Client: This site on the 5'-deoxynucleotidase from Candidatus Woesearchaeota archaeon mixes hydrophobic side chains, charged groups and exposed loop backbone. How does a binder cover the greasy parts without stranding the polar ones?

The target is: MNLLKFFNDVGKLKTLKRAGWVLRGIKNAESVAEHSYRTAVLAMAIADKLDLQKKEKLRLIEMALIHDLGEAYVGDIVPEQNIPKKKKHLLEKKAQKKIFANLQNGKYYFKLWLEYENNKTKVSKLLHQLDKLEMVIQSLEYQKQHKAKKFDEFIESAREKIVDKEIKKLLERLLLKR

The starting 75-residue minibinder is: MIEEKLERIREIVRAFKRGEAQGDEDYEFYKALRKILREGNEEDKERLREIVLKSKFYRLQEIYYPVKKQVKREQ

The predicted pose of the binder on its target:
């Protein structure tokens, strides 16, 4: 158990850029940490709007903070070529387990990450939708800065994934104002 | 210059291996990849492929393969 190592692992997300924006030629793309921060803020606000129980609100916020922590290590261990999605998932799982081994309550957080990955609970389904909403917000901000670039595929993906009535209202308000 | 871009990619790979990446290495990698894939000869492209694959970093392959597709479609 090493709390300082855990803090250091988290810090790696501050310099790791979101690949989706890099691949679209966005200079100074948001970091994984920045994405996770705003997703957690969305989780907090949506939990209140939906009147979630305090325990559910806590789990939603915690899940947002940790869901991408495995990215800190994925770049250190990769298969050679044509990485199968199952292999990437196994690498992410090993990374998450390694990171949480440094926390006293690490088993709880690892199970929380598994809940997110399994995507079968109310909390996990909400977070997957908020992850998409955050991506749409970011894409619209980039659209203002890069008028020649198109981000329609992110918007279409969000429309297909977002089914919660309140999150869908927010998505539609965002799209009307673009 | 392609050789300069190949050397920059080697530096980026070394930075990731040492845990020393601190800024826009992802974006610089993206730009260097596009330059080499658009303008390099077949030997340059093979050298690029070797550097990326021997690095064994999924992150670099996550950028490399989509960019290769992008450039191929543009040609």
């Amino acid at each position: 158990m090493n709390l300082l190592k855990f803090f250091n692992d988290v810090g790696k997300l501050k310099t790791l850029k979101r690949a989706g924006w890099v691949l679209r030629g966005i200079k100074n793309a948001e970091s994984v940490a920045e994405h996770s921060y705003r997703t957690a803020v969305l989780a907090m606000a949506i939990a209140d709007k939906l009147d979630l129980q305090k325990k559910e609100k806590l789990r939603l916020i915690e899940m947002a903070l940790i869901h991408d922590l495995g990215e800190a290590y994925v770049g250190d261990i990769v298969p050679e070529q044509n990485i199968p999605k199952k292999k990437k998932h196994l690498l992410e799982k090993k990374a998450q387990k390694k990171i949480f081994a440094n926390l006293q309550n690490g088993k709880y957080y690892f199970k929380l990450w598994l809940e997110y990955e399994n995507n079968k609970t109310k909390v996990s389904k909400l977070l997957h939708q908020l992850d998409k909403l955050e991506m749409v917000i970011q894409s619209l901000e980039y659209q203002k800065q890069h008028k020649a670039k198109k981000f329609d595929e992110f918007i279409e993906s969000a429309r297909e994934k977002i089914v919660d009535k309140e999150i869908k209202k927010l998505l539609e308000r965002l799209l009307l104002k673009r | 210059m392609i050789e300069e871009k190949l050397e920059r990619i080697r530096e980026i790979v070394r930075a990731f291996k040492r845990g020393e990446a601190q800024g826009d290495e992802d974006y610089e990698f993206y730009k260097a990849l596009r330059k080499i894939l658009r303008e390099g000869n077949e030997e340059d492209k093979e050298r690029l492929r070797e550097i990326v694959l021997k690095s064994k970093f999924y992150r670099l392959q996550e950028i490399y393969y989509p960019v290769k597709k992008q450039v191929k479609r543009e040609q």

Consultant: Structures and outcomes here all come from computed models, not measurements. Initially, the binder's second helix lies against target K17, V22, L23 and G25 to K27. Its fourth helix and the preceding loop reach target L16, A19, L23 and parts of V74 to K88. Each candidate mutates the baseline, the best binder so far.

Client: Do Y27W, K56R and Y58F make the binder less effective?

Consultant: No, it is predicted to be about equally effective, so the baseline stays. W27 keeps tyrosine's contacts. F58, lacking the hydroxyl, loses a hydrogen bond to target K88, and R56 trades a backbone hydrogen bond with target V78 for packing. A new salt bridge from binder R59 to target E71 may compensate.

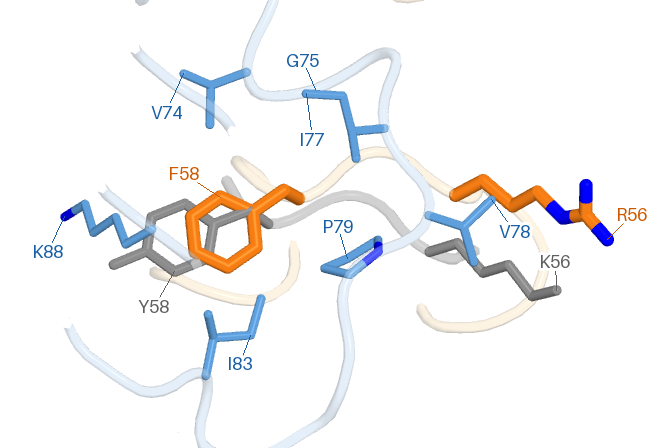
Y58F and K56R, with old side chains gray, new ones orange, and target residues including V74, V78 and K88 blue. Throughout, dashed lines are the polar contacts of just the one model drawn; only those that persist from model to model count as bonds in the text.

Client: Where does the A21S, D24N, R59I candidate stand?

Consultant: Behind the baseline in the predictions, with no reliable placement. Binder A21 and D24 only graze the target, whereas R59 contacts target L16 and A19 and hydrogen-bonds to target K17's backbone. Losing arginine is the likeliest cause, though it isn't isolated.

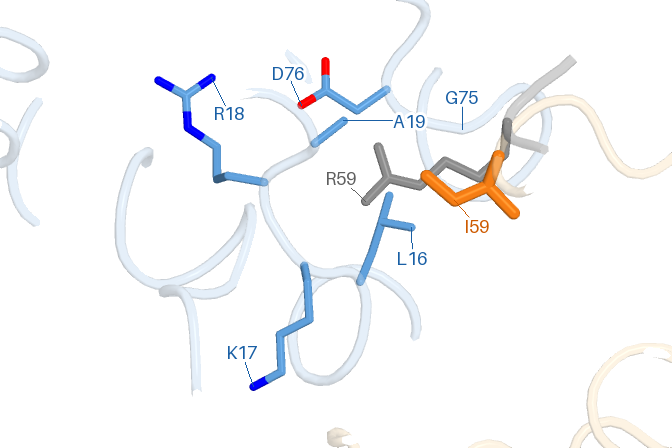
R59I with target L16, K17 and A19.

Client: Is K56W, Y58E, Y65T better, worse or the same?

Consultant: Predicted worse, and its docking is uncertain. Glutamate replaces a ring resting on target V74, V78 and I83, plausibly a poor spot for charge. The contacts of K56 with target V78 and Y65 with target Q81 are also at stake.

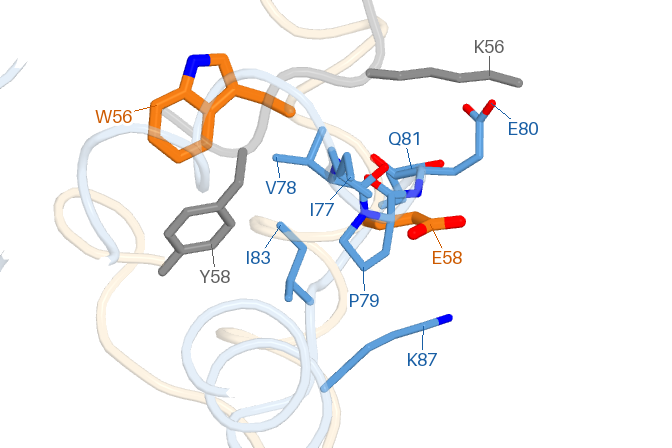
K56W and Y58E laid onto the earlier design's pose, near target V78, P79 and I83.

Client: Is binding gained or reduced with D26Q and L53E?

Consultant: Gained, by prediction, and both carry forward. Q26 keeps the hydrogen bond to target K17's backbone, while position 53 stays peripheral. Binder R59 shifts from target K17 to a salt bridge and backbone hydrogen bond with target E71. That may explain the gain, but neither mutation can be credited alone.

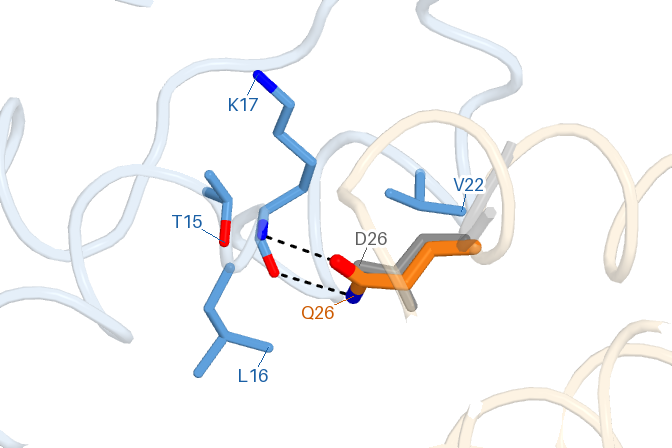
D26Q with target K17 and V22.

Client: Would you expect Y30L, K56Y and Y65T to help engagement?

Consultant: No, they should hinder it severely, and no dependable bound arrangement emerges. Binder Y30, on the second helix, covers target V22, L23 and G25. Leucine may be unable to replace that broad face, though the other mutations could contribute.

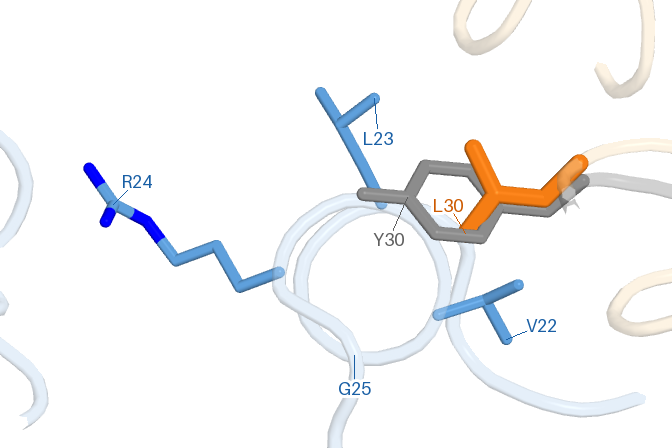
Y30L with target V22, L23 and G25.

Client: Is G19N, A21I, K56G worse than the baseline?

Consultant: No, it is predicted better and becomes the baseline. Two idle loop positions now reach the target: I21 rests on target T15, and N19 brushes target K12 and V74. G56 makes backbone hydrogen bonds with target I77 and V78, which lysine only skims in the preceding baseline. Glycine's small size and flexibility may let the backbones approach.

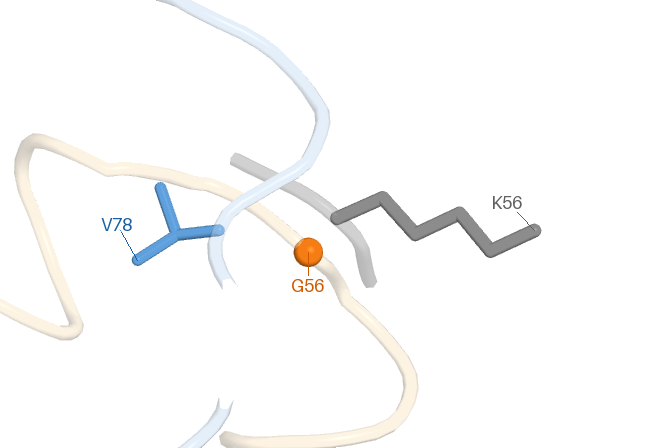
K56G with target V78.

Client: Do Q22L, G56L and Q70V make the binder less effective?

Consultant: Yes, far less in the predictions. L56 touches target V78 but forfeits the backbone hydrogen bonds, and valine cannot make Q70's hydrogen bond to target L23's backbone. Position 22 remains marginal, so those lost bonds seem the likelier cost.

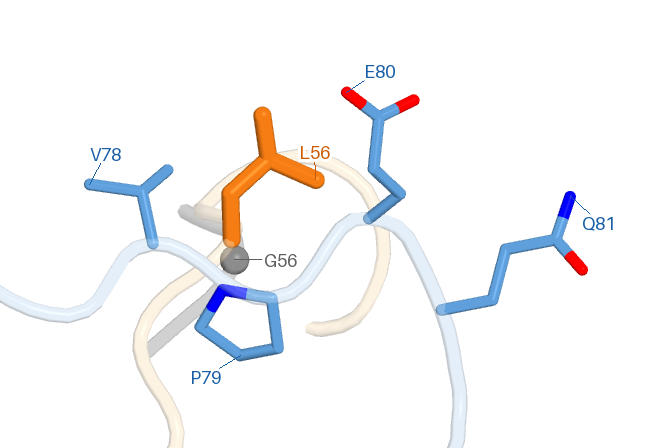
G56L with target V78 and P79.

Client: Where does F16Y, G23S, G56F stand?

Consultant: Far behind the baseline, as modelled. Y16 retains target V74 and S23 gains target T15, but F56 swaps backbone pairing for contact with target P79. Binder I21 and Q26 also lose packing. Bulk at 56 may displace the binder.

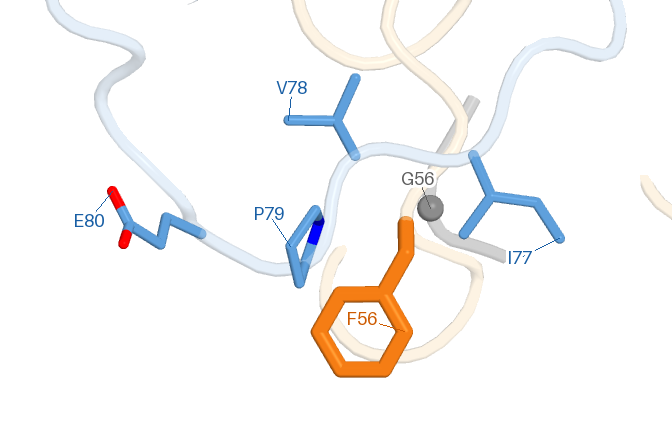
G56F with target I77, V78 and P79.

Client: Is E53D with R59L better, worse or the same?

Consultant: Predicted worse. D53 picks up target Q81, but L59 only grazes target L16 and V74, where arginine lies against both and against target E71. Leucine presumably lacks the reach and charge for that acidic neighbour.

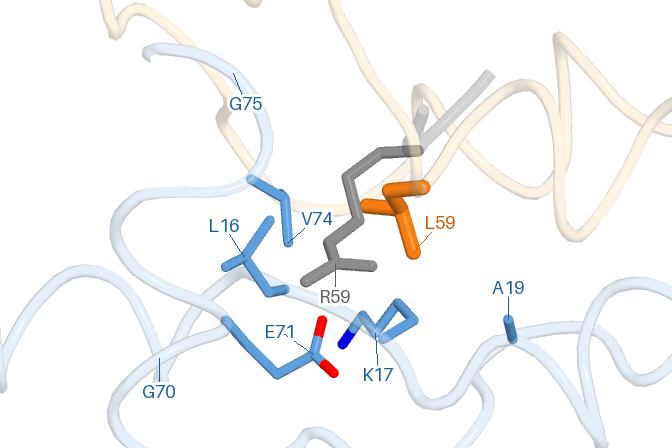
R59L with target L16, E71 and V74.

Client: Is binding gained or reduced with L37F, E50K and R59K?

Consultant: Predicted binding is gained, and all three join the baseline. K59 forms a salt bridge with target E71 while still lying against target V74. Positions 37 and 50 make no lasting target contact before or after, which points to K59 without excluding indirect effects.

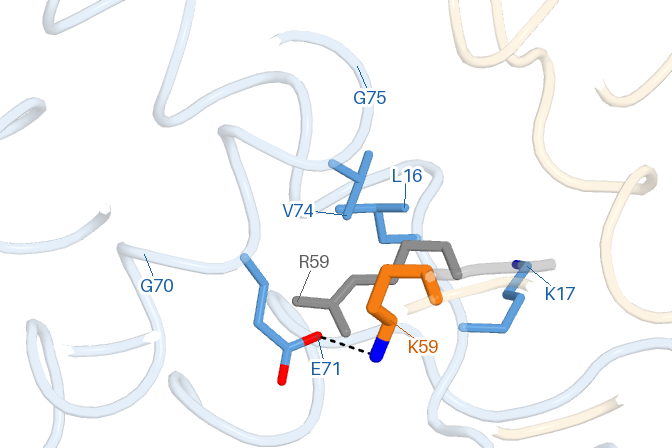
R59K with target E71 and V74.

Client: Would you expect S55M, K59H and Q70F to help?

Consultant: No, they should hinder engagement greatly, and the binder cannot be placed confidently. Histidine, shorter and mostly neutral, is probably a poor partner for target E71, and phenylalanine's side chain cannot hydrogen-bond to target L23. S55 has no stable contact to lose.

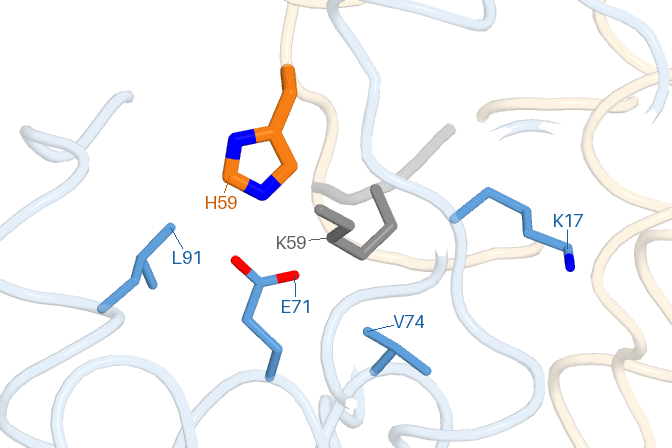
K59H laid onto the earlier design's pose, near target E71 and V74.

Client: Is M1S with P66E worse than the baseline?

Consultant: Yes, predicted far worse. Position 1 stays off the interface, and E66 touches target L23 as proline does. A carboxylate against leucine probably pays for shedding water with no charge partner in return. Binder E62 also loses target A19.

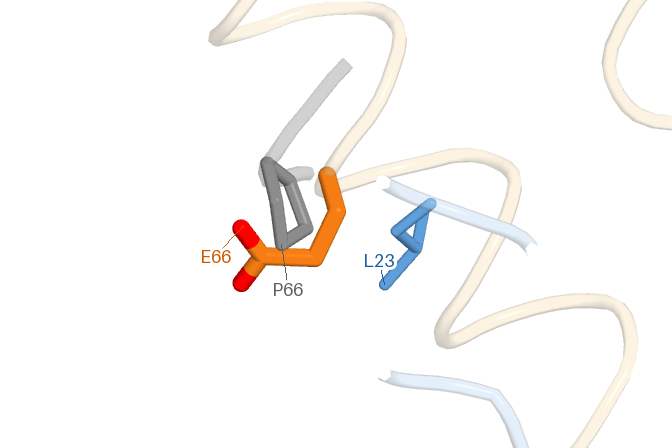
P66E with target L23.

Client: Do Y30E, F57W and I63V make the binder less effective?

Consultant: Yes, predicted far less effective, with no trustworthy pose. Binder Y30 and I63 both cover target L23, so charging one and shortening the other may undo that hydrophobic cluster. Tryptophan might also crowd target G75, where F57 sits.

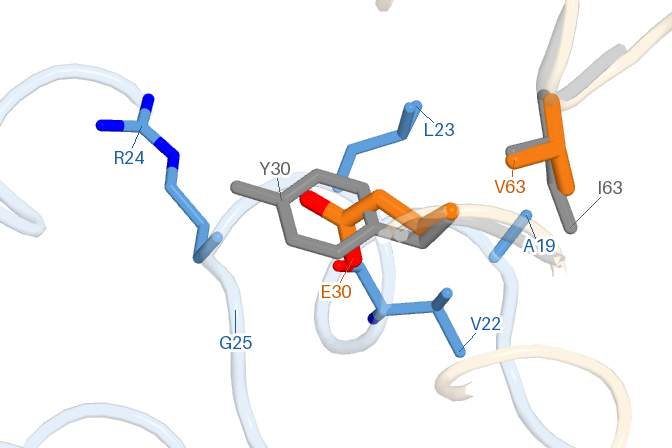
Y30E and I63V laid onto the earlier design's pose, near target V22 and L23.

Client: Where does F16S, N19S, G56A stand?

Consultant: Far behind in predicted binding. S16, on the first helix, loses the ring's contact with target V74, S19 scarcely reaches target K12, and binder I21 leaves target T15. G56 only brushes target I77 in this baseline, so alanine, which loses that touch, has an unclear share.

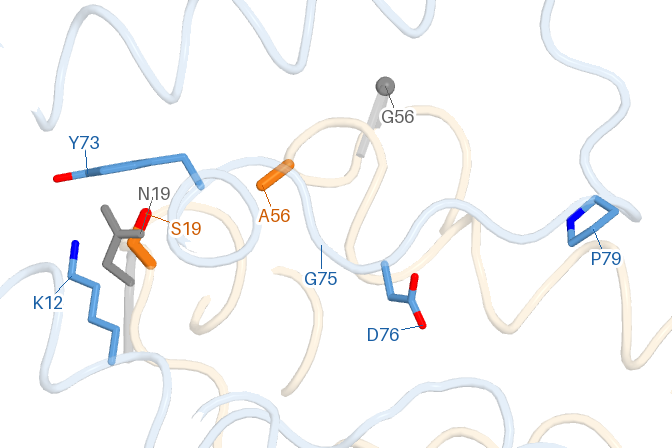
N19S and G56A with target K12, G75 and P79.

Client: Is Y30F with F57I better, worse or the same?

Consultant: About the same by prediction, so neither is kept. F30 still covers target V22, L23 and G25, suggesting that the ring matters more than the hydroxyl. I57 preserves the contact with target G75.

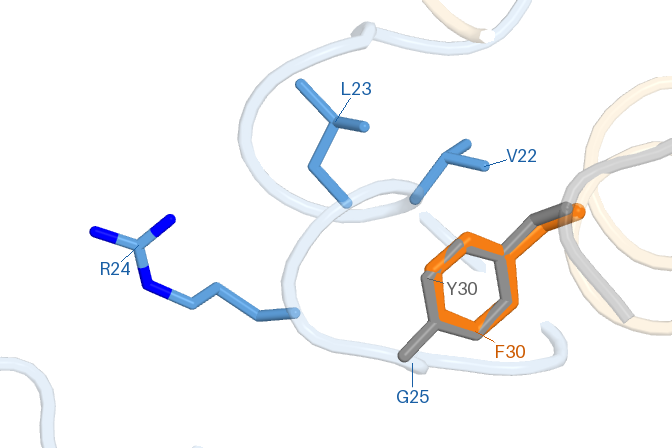
Y30F with target V22, L23 and G25.

Client: Is binding gained or reduced with G23R, G56H and F57R?

Consultant: Sharply reduced in the predictions, leaving the pose unresolved. Two loop glycines, close to target T15, K17 and I77, acquire bulk, and the ring against target G75 becomes a charge. Crowding, or repulsion between R23 and target K17, is plausible but unconfirmed.

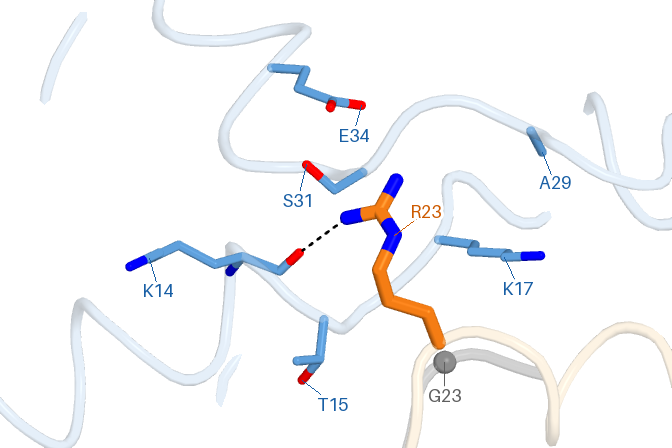
G23R with target K14, T15 and K17.

Client: Would you expect I21R and Y27R to help?

Consultant: No, they should hinder engagement badly, and no convincing complex appears. I21 normally rests on target T15 and L16, and Y27 along target G25 to K27. Arginines may spoil that packing while bringing positive charge near target lysines.

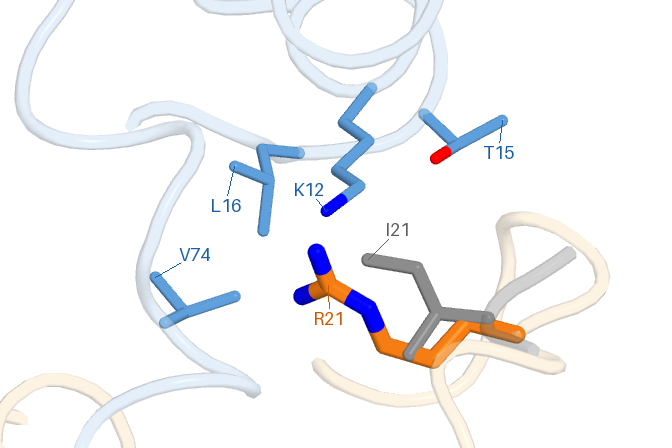
I21R laid onto the earlier design's pose, near target K12, T15 and L16.

Client: Which design is best overall?

Consultant: The one carrying G19N, A21I, D26Q, L37F, E50K, L53E, K56G and R59K. It is predicted to bind far better than the start, with a confidently modelled interface.

Its sequence is: MIEEKLERIREIVRAFKRNEIQGDEQYEFYKALRKIFREGNEEDKERLRKIVEKSGFYKLQEIYYPVKKQVKREQ

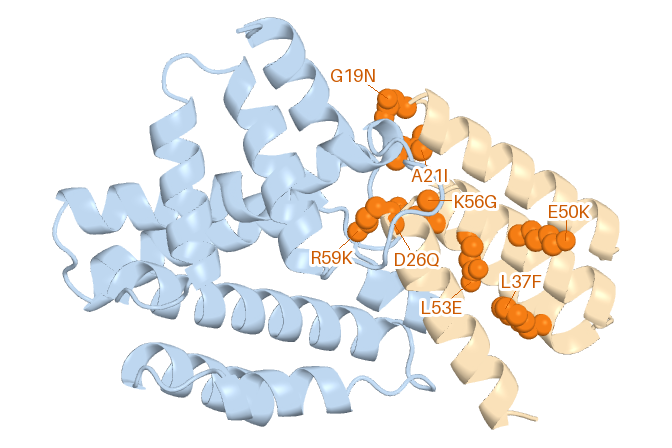
The final complex, with the target pale blue, the binder pale orange and side chains that differ from the start as orange spheres.

Client: What does this target want from a binder?

Consultant: The predictions favor hydrophobic cover around target V22 and L23, from an aromatic ring at binder 30 plus I63 and P66, with another ring at 27 along the adjoining target loop. Binder Q26 and Q70 supply hydrogen bonds to the target backbone at K17 and L23.

They also favor a long, positive side chain at binder 59 facing target E71, lysine in the best design, and glycine at 56 beside target I77 and V78. Further packing comes from binder F16 on target V74, I21 on target T15 and L16, Y58 on target K88, and phenylalanine or isoleucine at 57 on target G75.

They disfavor acids at binder 30, 58 or 66, arginine at 21, 27 or 57, shorter neutral residues at 59, hydrophobic replacements at 70, and restoring a side chain at 56. Every candidate combines mutations, so each single-position preference remains an inference.